# Fitting a minibinder to a copper-binding protein

A lone histidine sits among the loops that form the site studied here. The target is a plastocyanin/azurin family copper-binding protein from Oligoflexus, possibly one domain of it, and the binder is a helical minibinder of 69 residues.

Target sequence: MKTFLMTLSVCFAAGNLFTSAVGHGKPNREIHHVRIKNMVFEPALLQAKAGDMIQWTNEDIVPHTATGPNFDSGPIAPGVTWTVTLNEAGIIAYKCSYHPTMVARVQVSPPSK

Starting binder: MSLIEEIEKEMKEAFELLKKNPKYAGMEKRILKKYKKIKESGYDEEEALGFLKQLKEAKKEAEEDLKNQ

This is the structural model for those sequences.
Amino acid sequence: MKTFLMTLSVCFAAGNLFTSAVGHGKPNREIHHVRIKNMVFEPALLQAKAGDMIQWTNEDIVPHTATGPNFDSGPIAPGVTWTVTLNEAGIIAYKCSYHPTMVARVQVSPPSK
Amino acid sequence: MSLIEEIEKEMKEAFELLKKNPKYAGMEKRILKKYKKIKESGYDEEEALGFLKQLKEAKKEAEEDLKNQ
């Protein structure tokens, strides 16, 4: 028998309707994974929220960077992962500084209330 | 020239350049490992084309490093 009732117990009627600020397990910061593979960022367009993190993993045999206006990884060697926290809402365009045709964007929405 | 023949040519040329610069230490092993996986996949076209592009970039970077010494 599945333990379906535990989910309902967390969500019973007492405050949910009036306290959208009381998180019903509101998502903590998410970690978004971007693969650097075949000379591209995958995905090339990432949807995120302020406070989230991005992890880039370089799956290619050459070094790459994740270089944007507010972050710069420096060399991410083959097999290495690099992480940044997204602090501000907005659209962030970034690229590999070694390979300028390798471009990507992150759409950062304001944090959930 | 077939895609496979082009890859093997670019690998040979890249190895000659990469071994001249300690910056690229270990890259020959990674190239060989990735090529082995591509062969085992039956030369999946997307992976093989991506690998060929990476070999050309590695060779280009190694050539540029030699010019800047």

Every structure and every effect on binding described here is computed, not measured. Each candidate is made from the best design so far, the current lead, and compared with it. Mutations are always in the binder.

## 1. M27W

The binder's Met27 lies in helix 2 and has no assignable contacts, because the starting design cannot be docked with confidence. Suppose M27W were present. Would predicted binding be poorer?

Result: No, about as good as before, so the starting design remains the lead. The larger aromatic side chain leaves the placement just as uncertain.

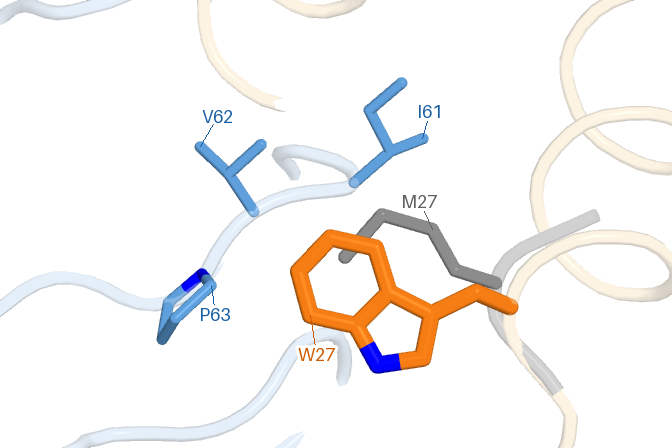
M27W near the target's Ile61, Val62 and Pro63, with the old side chain gray, the new one orange and target residues blue. In every panel, a dashed line is a polar contact in that particular model; the text counts only contacts that most of the models share.

## 2. R30Q

The binder's Arg30, also in helix 2, likewise has no known partner. What is your verdict on R30Q: a help, a hindrance, or neither for predicted binding?

Result: A hindrance. The side chain becomes shorter and loses its charge, but neither design docks reliably, so contacts cannot explain the decline.

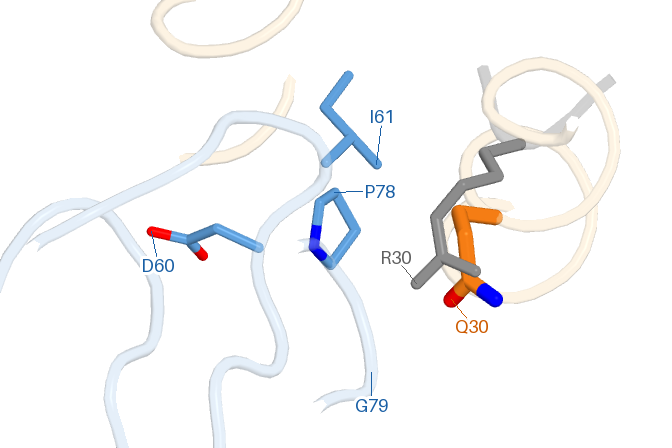
R30Q with the target's Asp60, Ile61, Pro78 and Gly79.

## 3. K53A and A58L

The binder's Lys53 and Ala58 lie in helix 3, with no established contacts. Evaluate K53A with A58L: is the predicted binder better, worse or equivalent?

Result: Far better, and this becomes the current lead. A credible complex now emerges, in which Leu58 grazes the target's Ile61 and Val62 while Ala53 makes no lasting contact. Leucine may add useful hydrophobic surface and alanine may steady the helix, but their contributions cannot be separated.

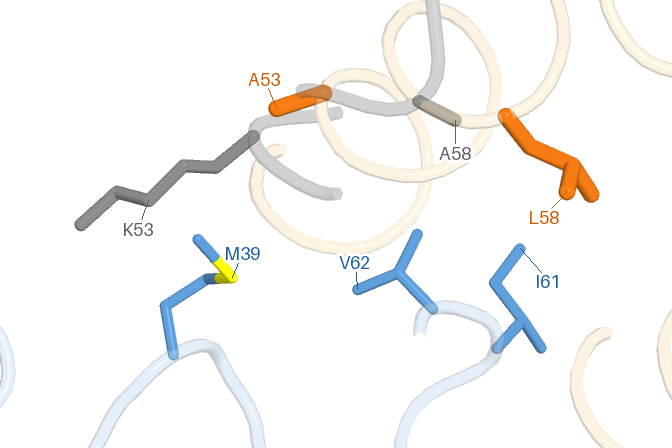
A58L and K53A with the target's Met39, Ile61 and Val62.

## 4. R30N and E57D

In the current lead, Arg30 rests on the target's Pro78. Glu57, in helix 3, lies against the target's Val62 and His99 and hydrogen-bonds to the histidine. Which better describes the R30N and E57D variant: a stronger predicted binder than the lead, or a weaker one?

Result: A weaker one. Asp57 keeps the hydrogen bond but packs against the target's Met39 instead, and Asn30 only brushes the target's Ile61. The binder's Met27 and Ile31 both leave Ile61, and Met27 also leaves Pro78. The shorter side chains may seat helix 2 less well.

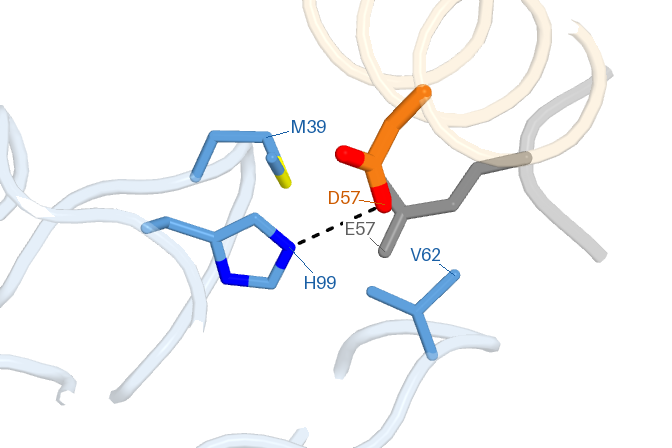
E57D with the target's Met39, Val62 and His99.

## 5. L55N and E61L

In helix 3, the binder's Leu55 packs against the target's Ile61, and the binder's Glu61 just reaches the target's Pro63. True or false: the L55N and E61L variant would outperform the current lead in predicted binding.

Result: False, it would underperform badly. The binder no longer has a dependable placement. A polar asparagine against isoleucine is a plausible cause, though neither mutation is tested alone.

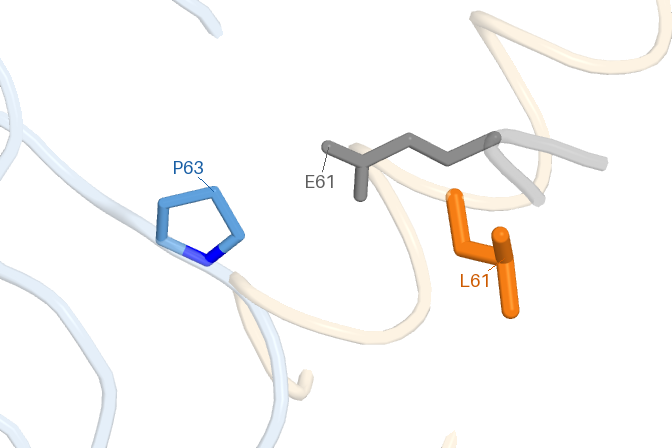
E61L, overlaid on the earlier design's pose, with the target's Pro63.

## 6. E47I and G50S

In helix 3, the binder's Glu47 forms a salt bridge with the target's Lys37, while Gly50 has no regular partner. In short, what is the expected effect of E47I with G50S on binding?

Result: Expected to enhance it greatly, and both mutations enter the current lead. The salt bridge goes, and Ile47 and Ser50 both settle against the target's Asn38. Close packing may be worth more here than an exposed charge pair, and replacing flexible glycine may firm the helix. The credit belongs to the pair.

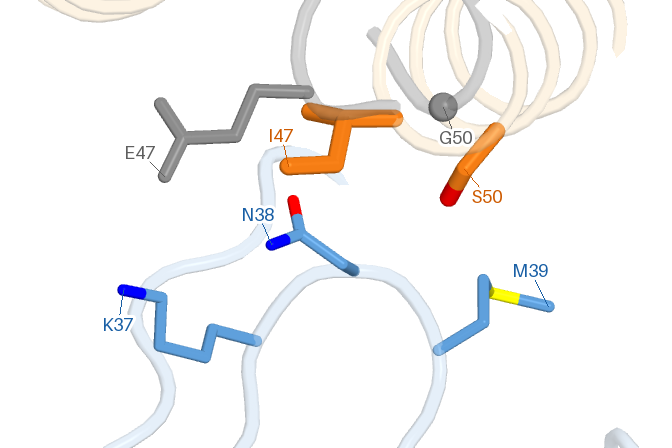
E47I and G50S with the target's Lys37, Asn38 and Met39.

## 7. F51M and E61F

The binder's Phe51, in helix 3, presses on the target's Ile61, and the binder's Glu61 skims the target's Pro63. Suppose F51M and E61F were present. Would predicted binding be poorer?

Result: Yes, poorer. Met51 still meets Ile61, Phe61 packs against Pro63, and the binder's Lys34 gains packing with the target's Asp60 and Ile61. These added contacts do not explain the decline. Flexible methionine may cover Ile61 less well than a ring, or phenylalanine may be awkward beside Pro63.

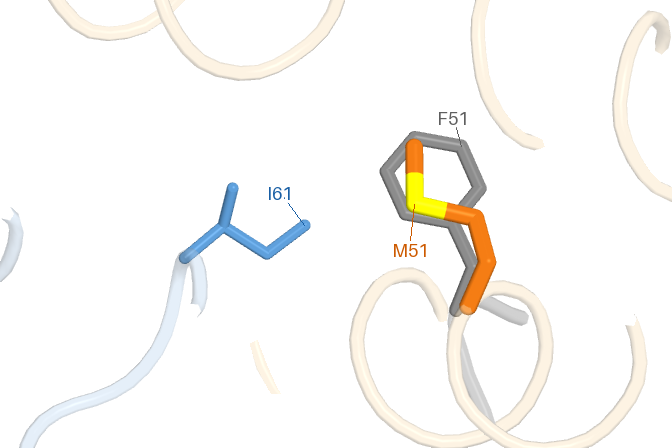
F51M with the target's Ile61.

## 8. I47F

The binder's Ile47 sits against the target's Asn38. What is your verdict on I47F: a help, a hindrance, or neither for predicted binding?

Result: A hindrance. Phe47 touches the same asparagine, so the contacts alone give no reason. Both side chains are hydrophobic, which suggests that compact, branched isoleucine has the better shape for this spot.

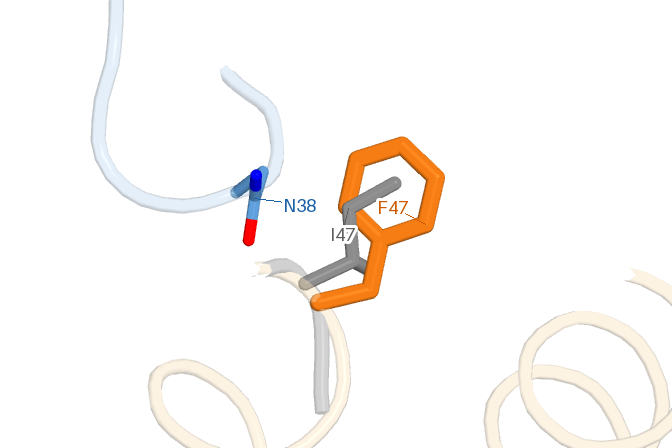
I47F with the target's Asn38.

## 9. E57M

The binder's Glu57 packs against the target's Val62 and His99 and hydrogen-bonds to the latter. Evaluate E57M: is the predicted binder better, worse or equivalent?

Result: Far worse. Met57 lies against the target's Met39 and His99, but the hydrogen bond and the Val62 contact are gone. Methionine has similar reach without a carboxylate, so the polar link to the histidine probably matters a great deal.

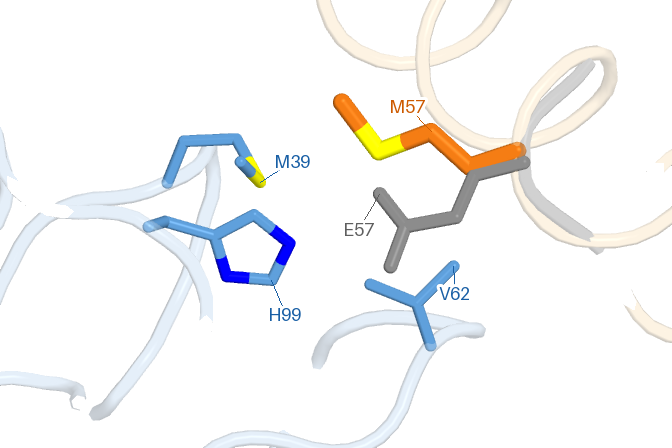
E57M with the target's Met39, Val62 and His99.

## 10. R30L and K34L

In helix 2, the binder's Arg30 leans on the target's Pro78. Its neighbor Lys34 hydrogen-bonds to the backbone of the target's Glu59 and forms a salt bridge with the target's Asp60. Is the R30L and K34L variant predicted to bind more strongly than the current lead, or more weakly?

Result: More weakly. Leu30 packs against the target's Ile61 instead of Pro78, and Leu34 only grazes Glu59 and Ile61. Leucine cannot replace lysine's polar bonds to this acidic stretch, a likely cost, although the lost proline contact may also count.

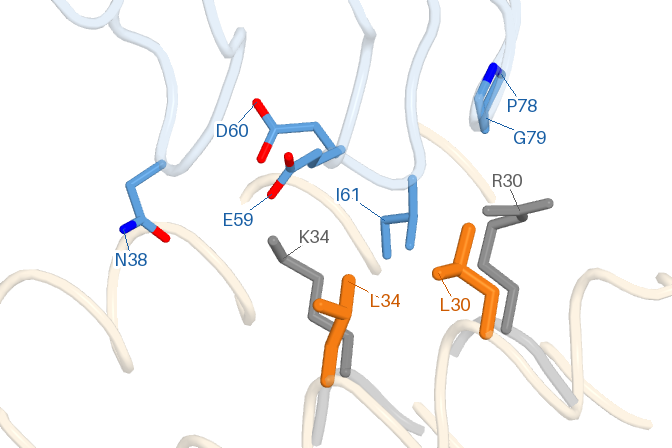
R30L and K34L with target residues including Glu59, Asp60, Ile61 and Pro78.

## 11. R30Q and I31F

The binder's Arg30 contacts the target's Pro78, and Ile31, next to it in helix 2, contacts the target's Ile61. True or false: the R30Q and I31F variant would outperform the current lead in predicted binding.

Result: False, it would fall far short, with no reliable docking. Phenylalanine may crowd Ile61, but R30Q was already unfavorable alone in the starting design, so both could contribute.

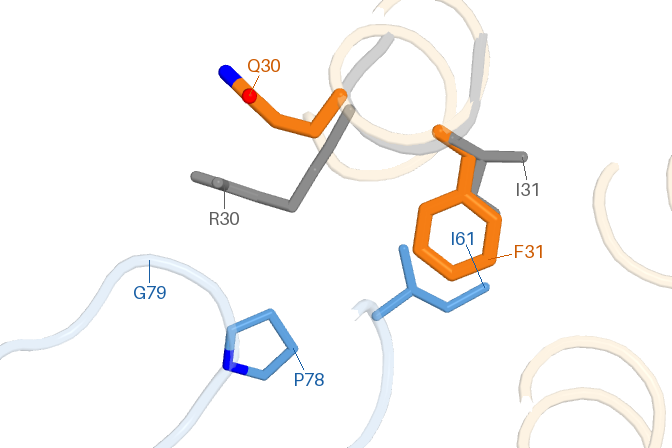
R30Q and I31F, overlaid on the earlier design's pose, with the target's Ile61, Pro78 and Gly79.

## 12. I47T and Q54L

The binder's Ile47 meets the target's Asn38. Gln54, in helix 3, nestles among the target's Met39, Asp60, Ile61 and Val62, hydrogen-bonding to Asp60 and to the backbone of Ile61. Briefly, what is the expected effect of I47T with Q54L on binding?

Result: Expected to diminish it sharply. The complex becomes uncertain. Leucine can make neither of glutamine's hydrogen bonds, which is a likely cause, while threonine also offers less hydrophobic surface than isoleucine.

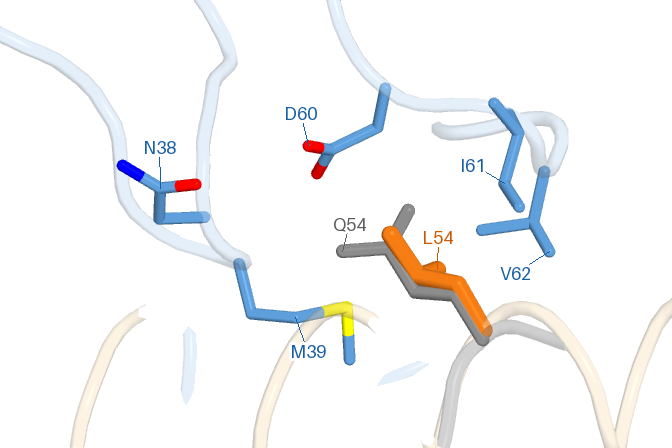
Q54L, overlaid on the earlier design's pose, with the target's Asn38, Met39, Asp60, Ile61 and Val62.

## 13. R30Q and E57L

The binder's Arg30 lies on the target's Pro78, while Glu57 touches the target's Val62 and hydrogen-bonds to His99. Suppose R30Q and E57L were present. Would predicted binding be poorer?

Result: Yes, much poorer, and the binder cannot be placed confidently. Leucine, like methionine, lacks a carboxylate for His99. Since R30Q comes with it, the loss cannot be assigned to one position.

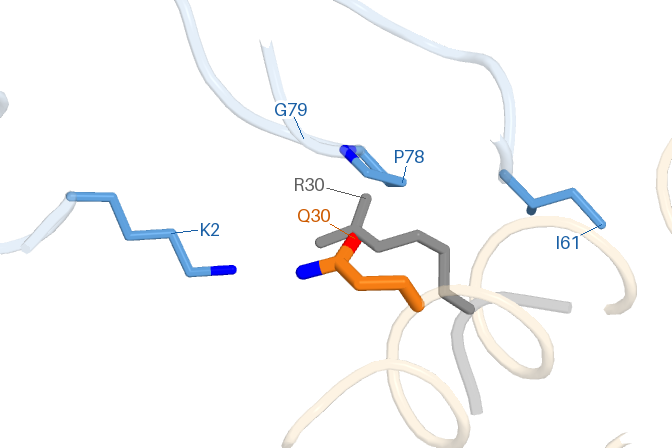
R30Q with the target's Lys2, Ile61, Pro78 and Gly79.

## 14. Q54M and E57F

The binder's Gln54 hydrogen-bonds to the target's Asp60 and Ile61 backbone, and Glu57 does so to the target's His99. What is your verdict on Q54M with E57F: a help, a hindrance, or neither for predicted binding?

Result: A serious hindrance. No trustworthy arrangement remains. These polar side chains probably hold helix 3 in register, a directional job that hydrophobic bulk does poorly.

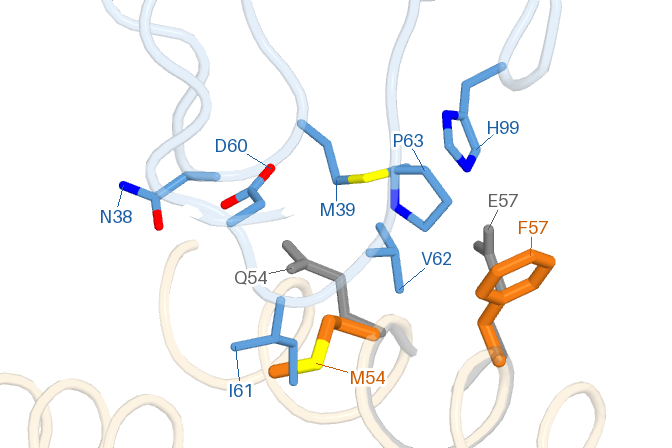
Q54M and E57F, overlaid on the earlier design's pose, with target residues including Asp60, Ile61, Val62 and His99.

## 15. E61M

The binder's Glu61 makes only glancing contact with the target's Pro63. Evaluate E61M: is the predicted binder better, worse or equivalent?

Result: Better, and it becomes the current lead. Met61 packs against Pro63, whose nonpolar ring probably suits a flexible hydrophobic chain better than a charge. Leucine and phenylalanine appeared here only alongside other mutations, so those poorer candidates do not rule them out.

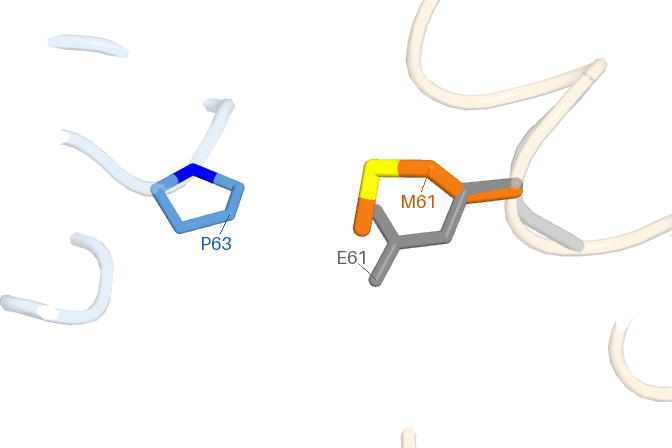
E61M beside the target's Pro63, with the old binder overlaid on the new pose.

## 16. K36R

The binder's Lys36, in helix 2, has no consistent contact with the target. Is the K36R variant predicted to bind more strongly than the current lead, or more weakly?

Result: Neither; it is predicted to bind equivalently, and the lead stays. Arg36 keeps the positive charge and also finds no partner, so the interface probably changes little.

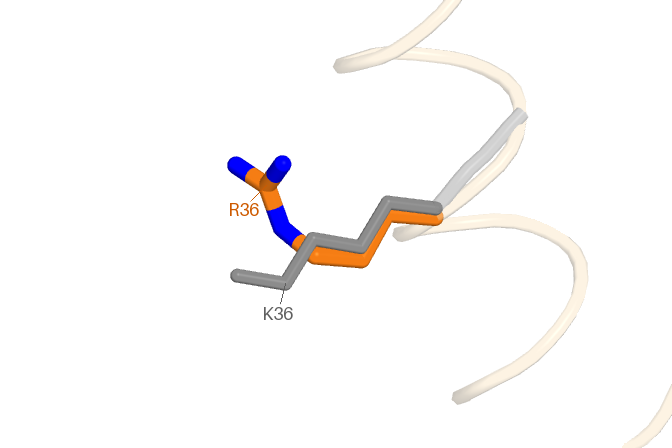
K36R, with no target residue close enough to be drawn.

## 17. L18I and E63K

The binder's Leu18, in helix 1, and Glu63, in helix 3, make no lasting target contacts. True or false: the L18I and E63K variant would outperform the current lead in predicted binding.

Result: False, the two would tie, and neither mutation is kept. Both new side chains stay clear of the target, which is probably why even a charge reversal is tolerated.

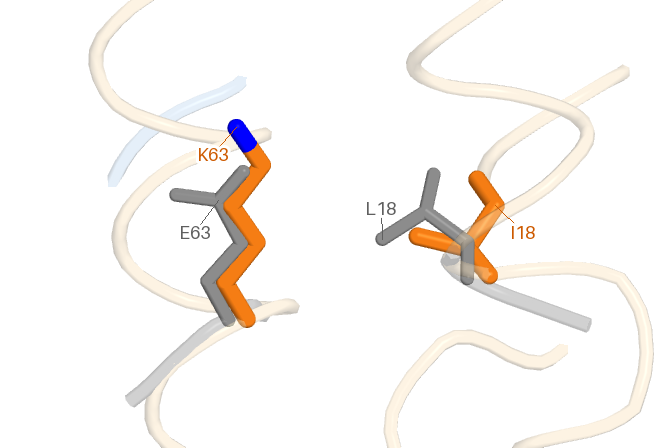
L18I and E63K, with no target residue near enough to appear.

## 18. N21A

The binder's Asn21 sits in a loop and does not engage the target. What is the expected effect of N21A on binding?

Result: Expected to have essentially no effect, so the lead is unchanged. Ala21 has no steady partner either, and the loop apparently manages without the amide.

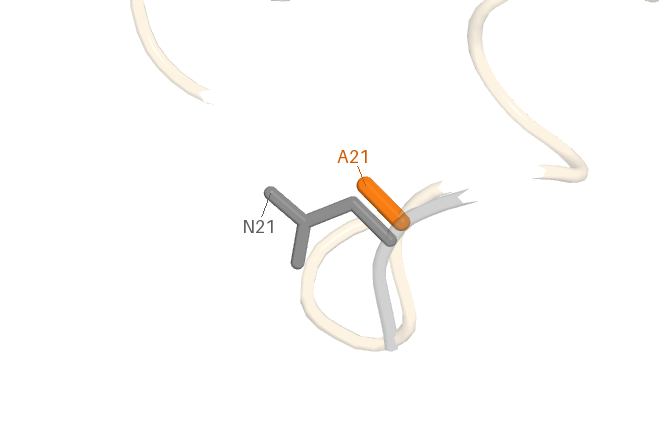
N21A, with no target residue within drawing range.

## 19. Q54P

The binder's Gln54 packs among the target's Met39, Asp60, Ile61 and Val62, with hydrogen bonds to Asp60 and the Ile61 backbone. Suppose Q54P were present. Would predicted binding be poorer?

Result: Yes, far poorer, with no convincing placement left. Proline removes the amide that makes those bonds and tends to kink a helix, so both the contacts and the shape of helix 3 probably suffer.

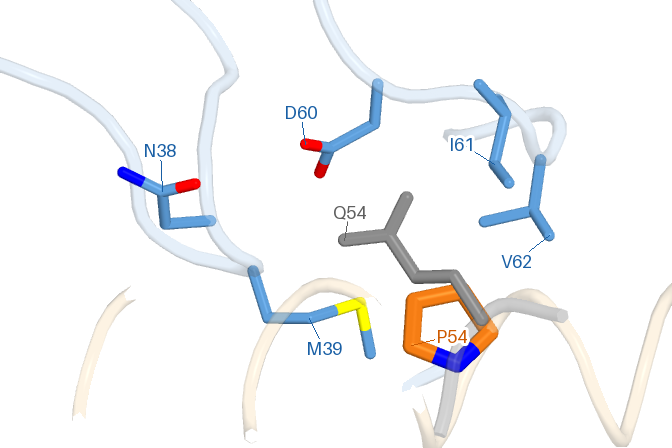
Q54P, overlaid on the earlier design's pose, with the target's Asn38, Met39, Asp60, Ile61 and Val62.

## The best design

Candidate 15 is the best overall, carrying E47I, G50S, K53A, A58L and E61M. It is predicted to bind far better than the starting design, with a confidently modelled interface.

Final binder: MSLIEEIEKEMKEAFELLKKNPKYAGMEKRILKKYKKIKESGYDEEIALSFLAQLKELKKMAEEDLKNQ

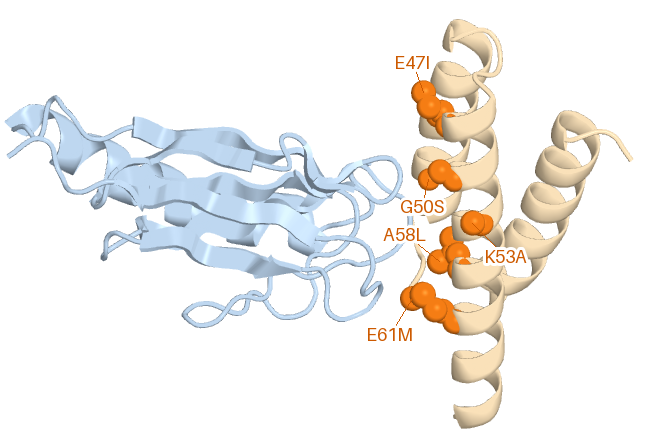
The final complex, with the target pale blue, the binder pale orange and side chains that differ from the start as orange spheres.

## What this target wants

The predictions favor a hydrophobic cluster around the target's Ile61, supplied by the binder's Met27, Ile31, Phe51 and Leu55. The binder's Met27 and long Arg30 also cover the target's Phe4 and Pro78.

They favor keeping the binder's polar anchors as well: Gln54 for the target's Asp60 and Ile61 backbone, Glu57 for His99, and Lys34 for Asp60 and the Glu59 backbone. The evidence is cleanest for Glu57, since Lys34 is changed only in a pair, and the sole single mutation of Gln54 introduces proline.

At the edges, the favored binder residues are branched Ile47 and small Ser50 against the target's Asn38, and flexible Met61 against the target's Pro63. Ala53 and Leu58 are worth keeping together, although neither has a steady contact in the final model.

The predictions argue against hydrophobic replacements for the anchors, a shorter side chain at binder position 30, phenylalanine at 47 and proline at 54. Changes that disturb the cluster around the target's Ile61 also deserve caution. The mutations tried at binder positions 18, 21, 36 and 63, away from the interface, bring no predicted gain.